# Reading a nanobody interface with Rhizobium acylphosphatase

A tryptophan on a β-strand is the most distinctive residue of this site on Rhizobium acylphosphatase. An aspartate lies along the same strand, and a nearby helix offers acidic and hydrophobic side chains.

Target sequence: MIRSRQNELRERIAILGDVSSASFVPWIRRHADKLGLSQDFLQAGAERIELEVAGPVELIDMLEMACSLGPIDVWVDEIQRRIVDPISTPKSERHPT

Starting nanobody: QVQLVESGGGLVQAGGSLRLSCAASRRGYILLQMAWFRQAPGKEREFVAKISWDSGIATYGDSVKGRFTISRDNAEYLVYLQMDSLKPEDTAVYYCAALVLRLEGGKLRPKSYWGQGTQVTVSS

This is the structural model for those sequences.
């Protein structure tokens, strides 16, 4: 294996700003796909996009950088990241309440 | 934190020109991009122009292409917006914004900062 130990996390990411462009969510999907991150979008509004991503923490860091630079028609004010418990909430299933 | 101070706003007649300036503080960060946005009463904030700090490559919103020019003085941490052929619909508060890298918790993380805004009023 080229990785000596898997360092995978599941994180909740909130992207705040002027993010209402119809092209931004597809743009984020493409970048997450290129990085090999799993992704689950929870909310996409005019000022807030929320998603969960899972994968190596270094690749999640790269996604944060890409989102902050973004496409021309958005401006990101802040990205909030929070580690979520990956054992209690499997990423491919709906969230029970 | 990063402080941004705009200046150069004012009242101008249609067809006239103004030059806005924004000074960025120089402490504790790597500057990646600077931008101008504007917001008229009752409207959403609108992208005007941005400039990559190192390369100087500029990008413009469609409504201002050919009339506005963004530039920077890299050494003095200043960004400018030259606004020519002004129209009444250019009336807005103009905001300077910066995307920076700051050290936070042992990592360089991207963060945006905003100035307080400067009023531009274009009379017909």
């Amino acid at each position: 294996m080229i990785r000596s130990r898997q360092n995978e996390l599941r994180e909740r990411i909130a992207i705040l700003g002027d993010v209402s462009s119809a092209s931004f969510v597809p743009w984020i999907r493409r970048h997450a796909d290129k990085l090999g991150l799993s992704q689950d979008f929870l909310q996409a509004g005019a000022e807030r996009i929320e998603l969960e991503v899972a994968g190596p923490v270094e690749l999640i860091d790269m996604l944060e950088m890409a989102c902050s630079l973004g496409p021309i028609d958005v401006w990101v004010d802040e990205i909030q990241r929070r580690i979520v418990d990956p054992i209690s909430t499997p990423k491919s299933e709906r969230h029970p309440t | 934190q990063v402080q941004l101070v705009e200046s150069g706003g004012g009242l101008v007649q249609a067809g006239g020109s103004l030059r806005l300036s924004c000074a960025a503080s120089r402490r504790g960060y790597i500057l990646l991009q600077m931008a101008w946005f504007r917001q008229a009463p009752g409207k959403e904030r609108e992208f005007v122009a941005k400039i990559s700090w190192d390369s100087g490559i500029a990008t413009y919103g469609d409504s201002v292409k050919g009339r506005f020019t963004i530039s920077r003085d890299n050494a003095e941490y200043l960004v400018y917006l030259q606004m020519d052929s002004l129209k009444p619909e250019d009336t807005a508060v103009y905001y300077c914004a910066a995307l920076v890298l700051r050290l936070e918790g042992g990592k360089l993380r991207p963060k945006s900062y905003w100035g307080q805004g400067t009023q531009v009023t274009v009379s017909s």

Every structure and outcome here reflects how a prediction model sees the interface, and none is a laboratory measurement. Each step mutates the parent, the best nanobody so far. Numbering is sequential along each chain, not by an antibody scheme.

## Step 1: R109K

R109 in CDR3 forms a salt bridge with target E64 and a hydrogen bond to the backbone of target I79. How does lysine compare?

Result: It ranks worse, with no reliable pose. Positive charge alone apparently cannot replace arginine in this parent.

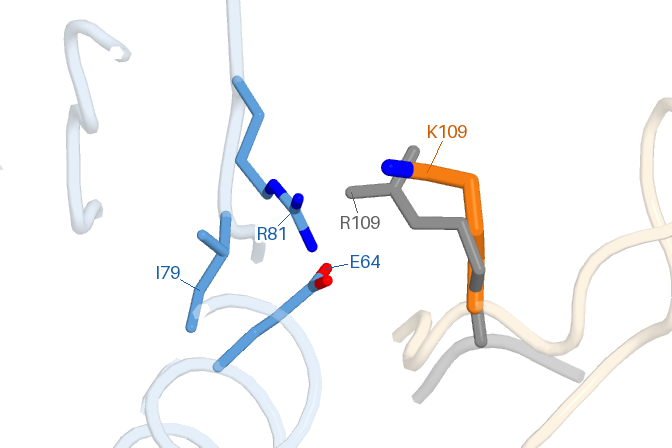
R109K with target E64, I79 and R81; the old side chain is gray, the new one orange and target residues blue. These views use one predicted model apiece and draw its polar contacts as dashes; the text goes by what most predictions agree on, which may be fewer bonds.

## Step 2: P110A

P110 in CDR3 rests against E64 and S68 on the target's helix. What does alanine do?

Result: Binding is predicted to weaken, and the placement is uncertain. Proline's ring may supply both packing and loop rigidity.

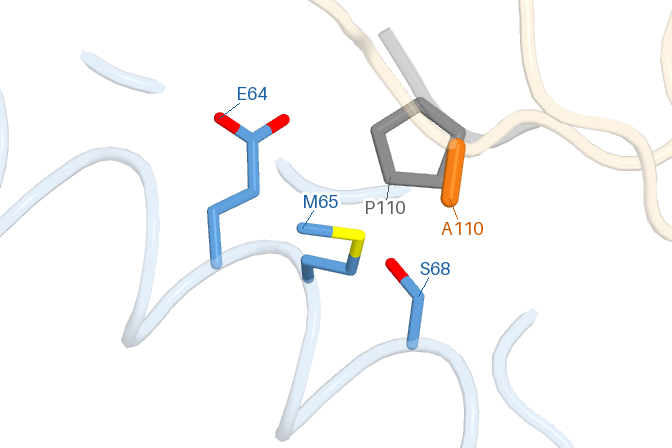
P110A with target E64, M65 and S68.

## Step 3: R109L

What if leucine replaces R109, the partner of target E64 and I79?

Result: The variant ranks worse and lacks a dependable pose. Leucine's side chain can form neither polar contact, a likely cause.

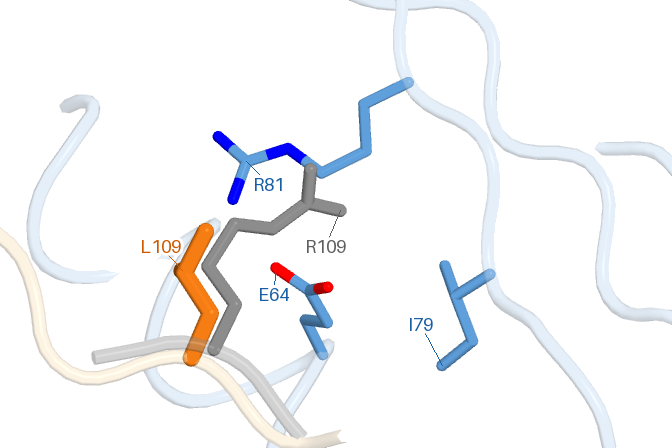
R109L with target E64, I79 and R81.

## Step 4: T59M, K107N, R109H, S112K

T59 in CDR2 touches target I72. In CDR3, K107 pairs with target D61, R109 holds target E64 and I79, and S112 meets target W75, V76 and D77. How do these mutations fare together?

Result: A weaker binder is expected. Its contacts are unresolved; lost salt bridges could contribute, but no mutation can be singled out.

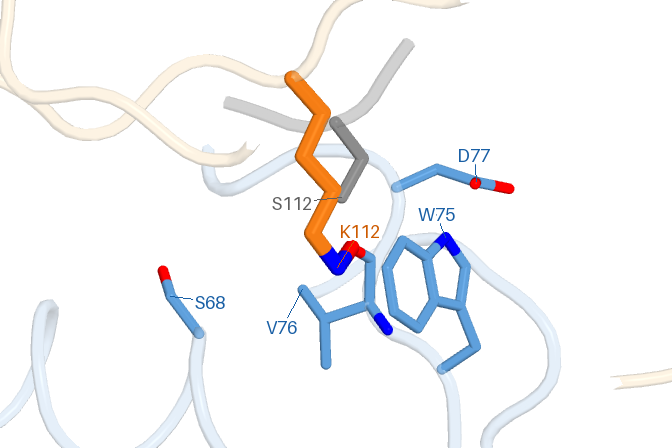
S112K with target S68, W75, V76 and D77.

## Step 5: A97Q

A97, at the base of CDR3, lies against target W75. What happens with glutamine?

Result: The design ranks worse and cannot be placed confidently. A longer side chain probably crowds the tryptophan.

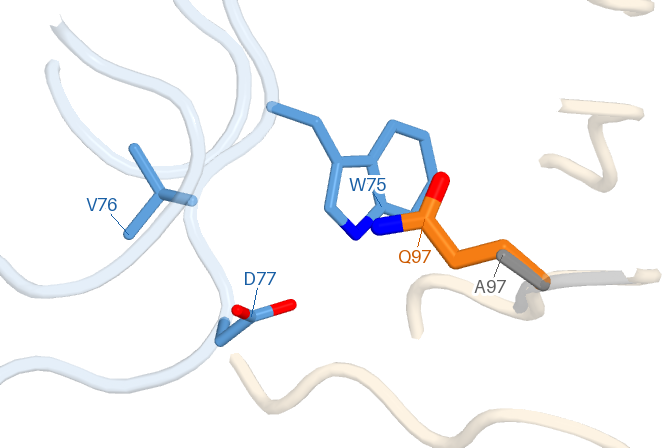
A97Q overlaid on the parent's pose, with target W75, V76 and D77.

## Step 6: S112D

S112 touches target W75 and D77, hydrogen-bonds to W75 and the backbone of target V76, and pairs backbone to backbone with D77. What does aspartate change?

Result: It is predicted to weaken binding. No clear pose emerges, but repulsion from target D77 is plausible.

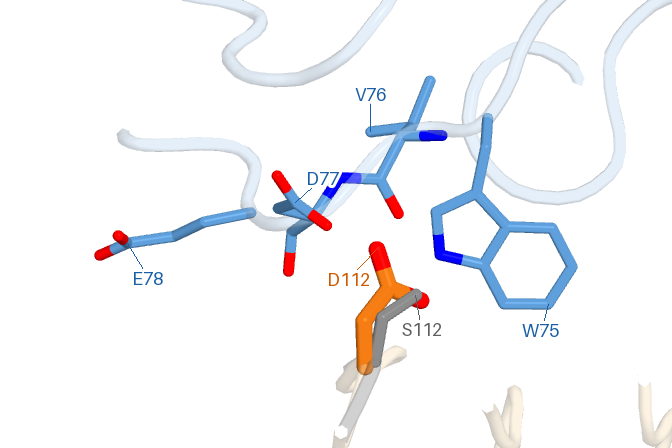
S112D overlaid on the parent's pose, with target W75, V76, D77 and E78.

## Step 7: S112A

What if S112, hydrogen-bonded along that same target strand, becomes alanine?

Result: This ranks better and becomes the parent. A112 loses the bonds to target W75 and V76 but keeps the packing and the backbone bond to target D77. A small nonpolar group seems to suit this spot better than a hydroxyl.

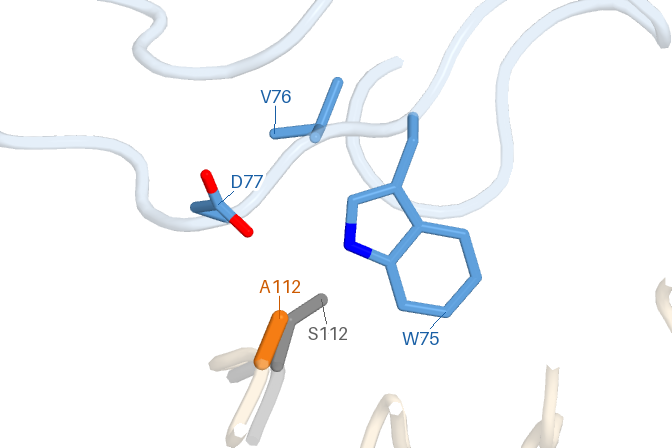
S112A with target W75, V76 and D77.

## Step 8: K107Y

K107 makes a salt bridge with target D61 while lying near the positive target R81. How does tyrosine fare?

Result: It ranks worse, without a trustworthy pose. In this parent, losing the salt bridge may outweigh any relief from repulsion.

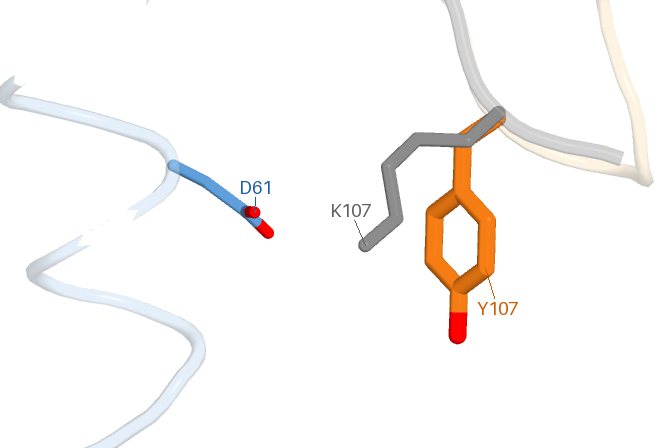
K107Y with target D61.

## Step 9: L101A

L101 in CDR3 leans on M65 of the target's helix. What follows from shortening it to alanine?

Result: A far stronger binder is expected, and the mutation is kept. A101 only grazes target M65, which binder P110 now contacts. Removing bulk may let the loop settle against the helix.

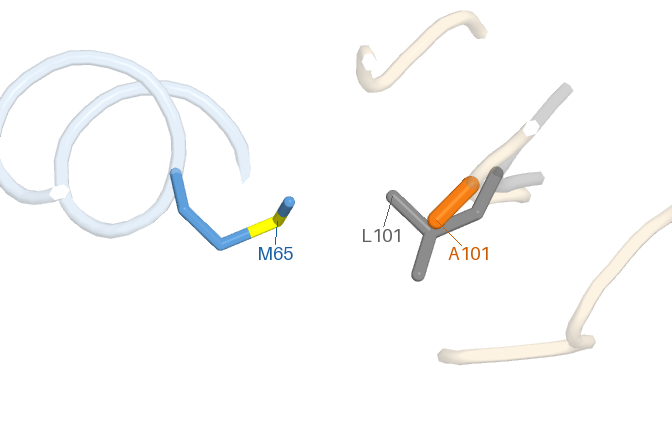
L101A with target M65.

## Step 10: K50R, L99Q, K107W, A112G

K50 in CDR2 touches target I72, and L99 in CDR3 covers target S68, L69 and W75. K107 pairs with target D61, while A112 meets target W75 and D77. What does changing all four do?

Result: The combination ranks far worse, its geometry uncertain. Lost packing or a looser loop could be responsible, though the effects cannot be separated.

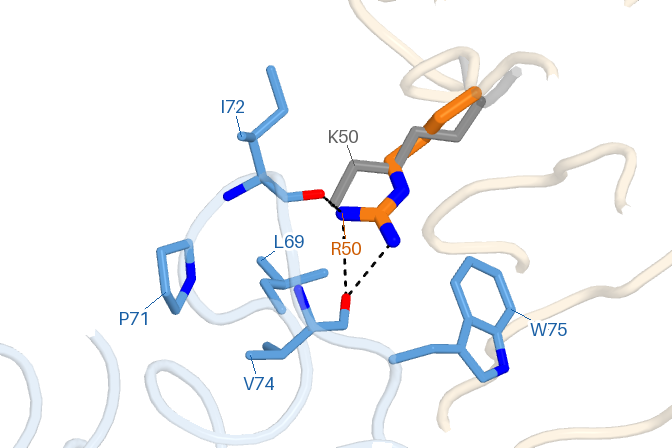
K50R with target L69, P71, I72, V74 and W75.

## Step 11: K111R

K111 in CDR3 just brushes target D77. How does arginine compare?

Result: Predicted binding weakens. R111 makes no lasting contact with the target, and the contacts do not explain the drop.

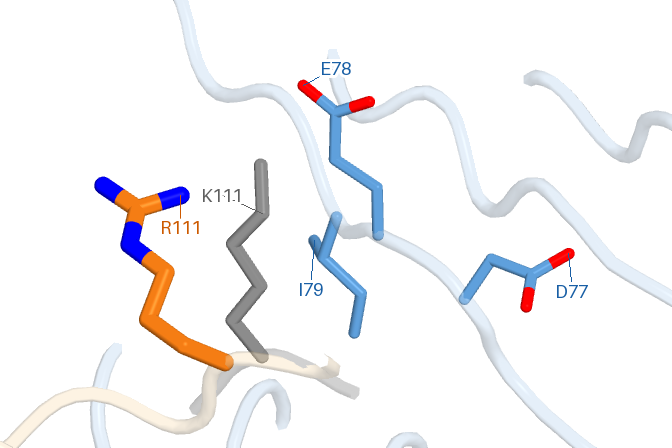
K111R with target D77, E78 and I79.

## Step 12: A97L

A97 sits against target W75. What happens with the hydrophobic leucine?

Result: The variant ranks far worse and has no settled pose. Since glutamine also loses here, size looks more important than polarity.

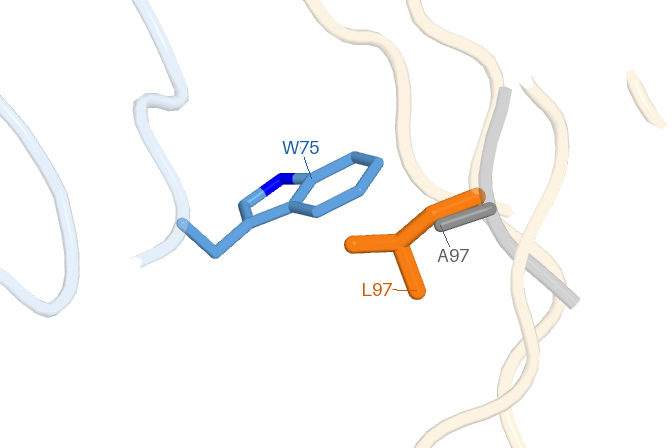
A97L with target W75.

## Step 13: P110L

P110 now contacts target E64, M65 and S68. What does leucine do there?

Result: A much weaker binder is expected, with no reliable placement. Both smaller and larger replacements lose, suggesting that proline's shape matters.

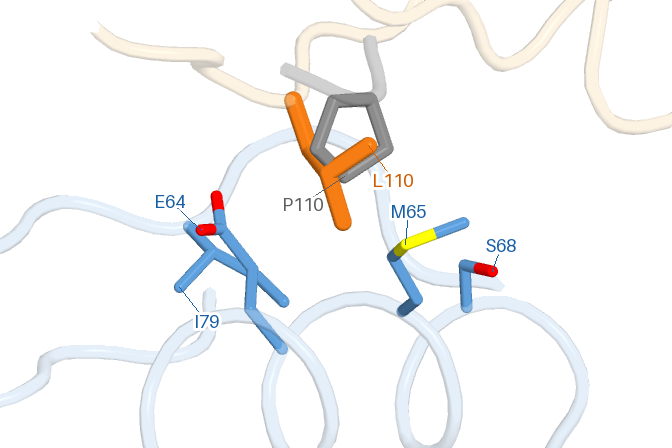
P110L with target E64, M65, S68 and I79.

## Step 14: L99H, L108R, R109H, A112I

Within CDR3, L99 meets target S68, L69 and W75, and L108 grazes target M65. R109 holds target E64 and I79, and A112 lies on target W75 and D77. How does this set fare?

Result: It ranks far worse, leaving the contacts unclear. Crowding at the strand or loss of the salt bridge may contribute, but neither is isolated.

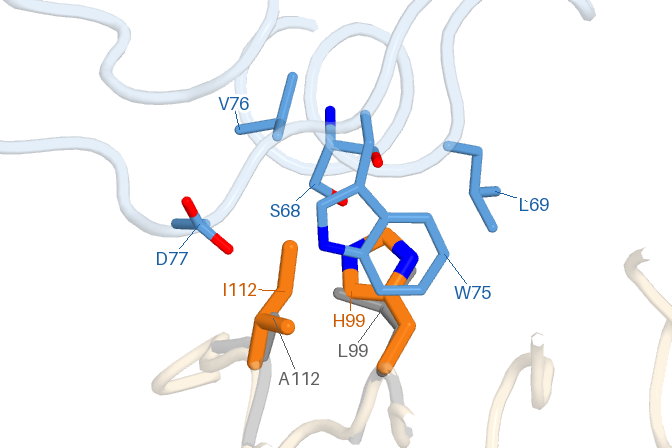
L99H and A112I overlaid on the parent's pose, with target S68, L69, W75, V76 and D77.

## Step 15: R109N

R109 reaches target E64 and I79, close to the like charge of target R81. What happens with neutral asparagine?

Result: Binding is predicted to weaken greatly, and the pose is uncertain. Asparagine probably lacks the charge and reach this position needs.

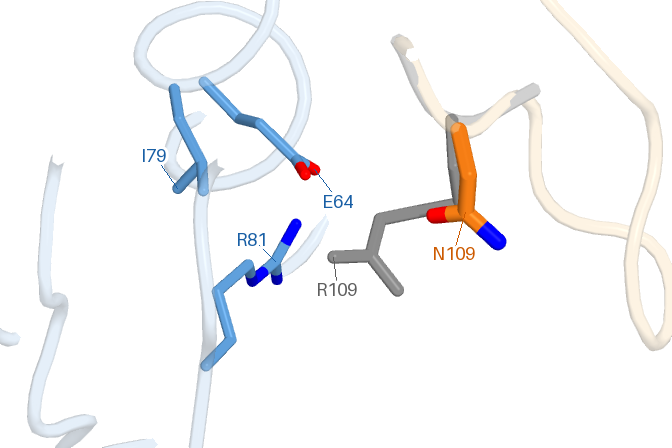
R109N overlaid on the parent's pose, with target E64, I79 and R81.

## Step 16: Y29F, L99T, K107Y, R109K

Y29 in CDR1 has no consistent target contact, while L99 touches target S68, L69 and W75. K107 and R109 pair with target D61 and E64 respectively, both near target R81. What is the combined effect?

Result: The design ranks far better, and all four mutations carry forward. Y107 lies against target D61 and E64 and hydrogen-bonds to E64 and R81. K109 retains the bonds to target E64 and I79. F29 still has no steady contact, T99 only skims its old partners, and binder Q33 gains contact with target W75.

Less positive charge near target R81 may help. K107Y and R109K each rank worse alone in earlier parents, so their value seems to depend on context.

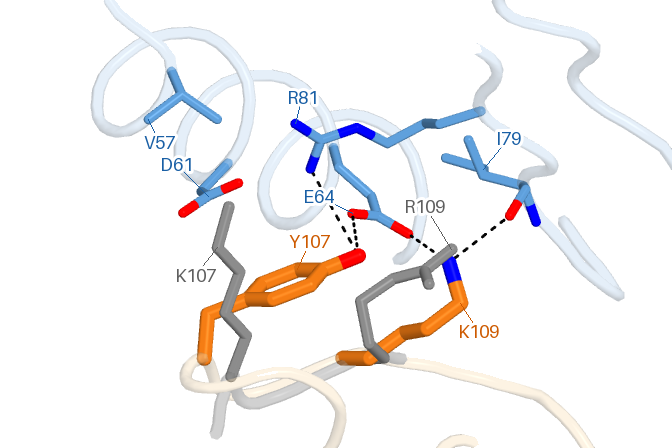
K107Y and R109K with target V57, D61, E64, I79 and R81.

## Step 17: K109R

K109 bonds to target E64 and the backbone of target I79. What does restoring arginine do?

Result: The reversion ranks worse. R109 makes the same bonds, but binder Y107 loses its packing and hydrogen bond with target E64. Lysine's slimmer tip may let both residues share that glutamate.

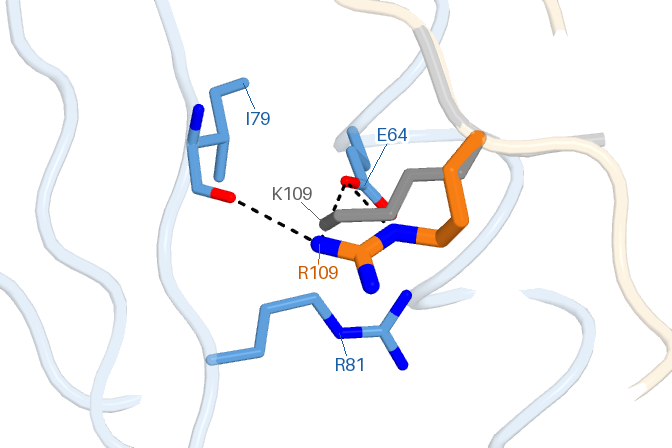
K109R with target E64, I79 and R81.

## Step 18: A97F, A98M, P110H, K111R

In CDR3, A97 rests on target W75 and A98 grazes it. P110 meets target E64, M65 and S68, while K111 brushes target D77 and E78. How do four larger residues fare?

Result: A far weaker binder is expected, with no dependable pose. This fits earlier losses at binder positions 97, 110 and 111, without identifying one cause.

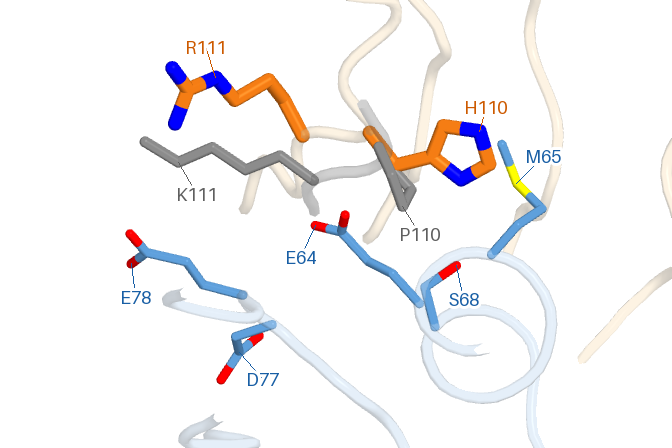
P110H and K111R overlaid on the parent's pose, with target E64, M65, S68, D77 and E78.

## Step 19: L108I

L108 in CDR3 makes only glancing contact with target M65. How does isoleucine compare?

Result: It ranks worse, although I108 now rests against target M65. The contacts do not explain the loss.

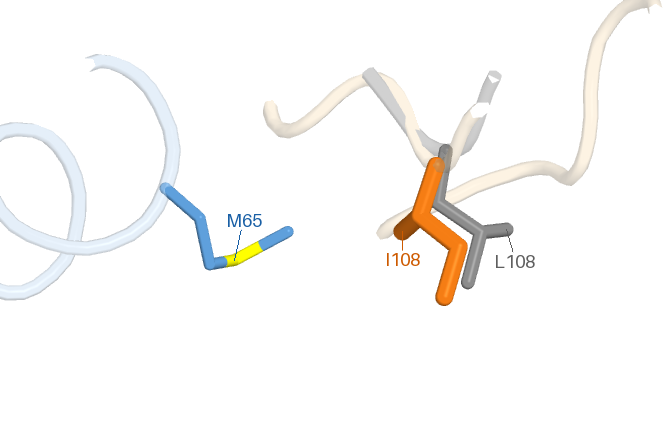
L108I with target M65.

## What the predictions favor

The best design comes from step 16 and ranks far better than the start, with a confidently predicted interface. It carries Y29F, L99T, L101A, K107Y, R109K and S112A.

Final nanobody: QVQLVESGGGLVQAGGSLRLSCAASRRGFILLQMAWFRQAPGKEREFVAKISWDSGIATYGDSVKGRFTISRDNAEYLVYLQMDSLKPEDTAVYYCAATVARLEGGYLKPKAYWGQGTQVTVSS

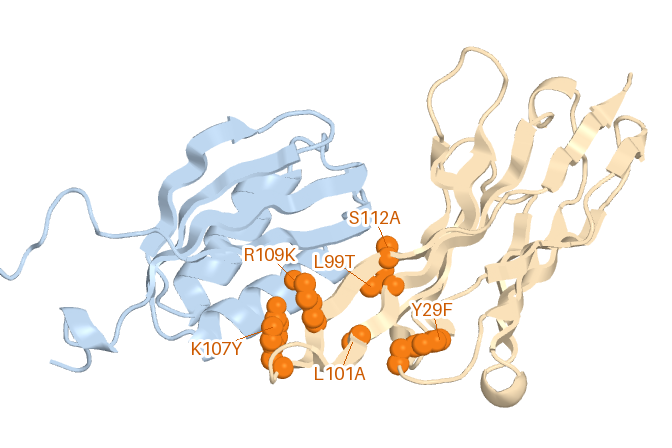
The final complex, with the target pale blue, the binder pale orange and side chains that differ from the start as orange spheres.

In the model, target W75 is surrounded by binder Q33, A35, F37, K50, A97, A112 and W114. The predictions favor alanine at 97 and 112, and disfavor bulk at 97 or an acid at 112. Target D77 takes a salt bridge from binder R45 and hydrogen bonds from W114 and the A112 backbone.

Against the target's helix, they favor proline at binder position 110, a small residue at 101 and a long, positive side chain at 109, with lysine preferred when tyrosine occupies 107. They argue against neutral residues at 109, replacing P110, and even the conservative L108I and K111R.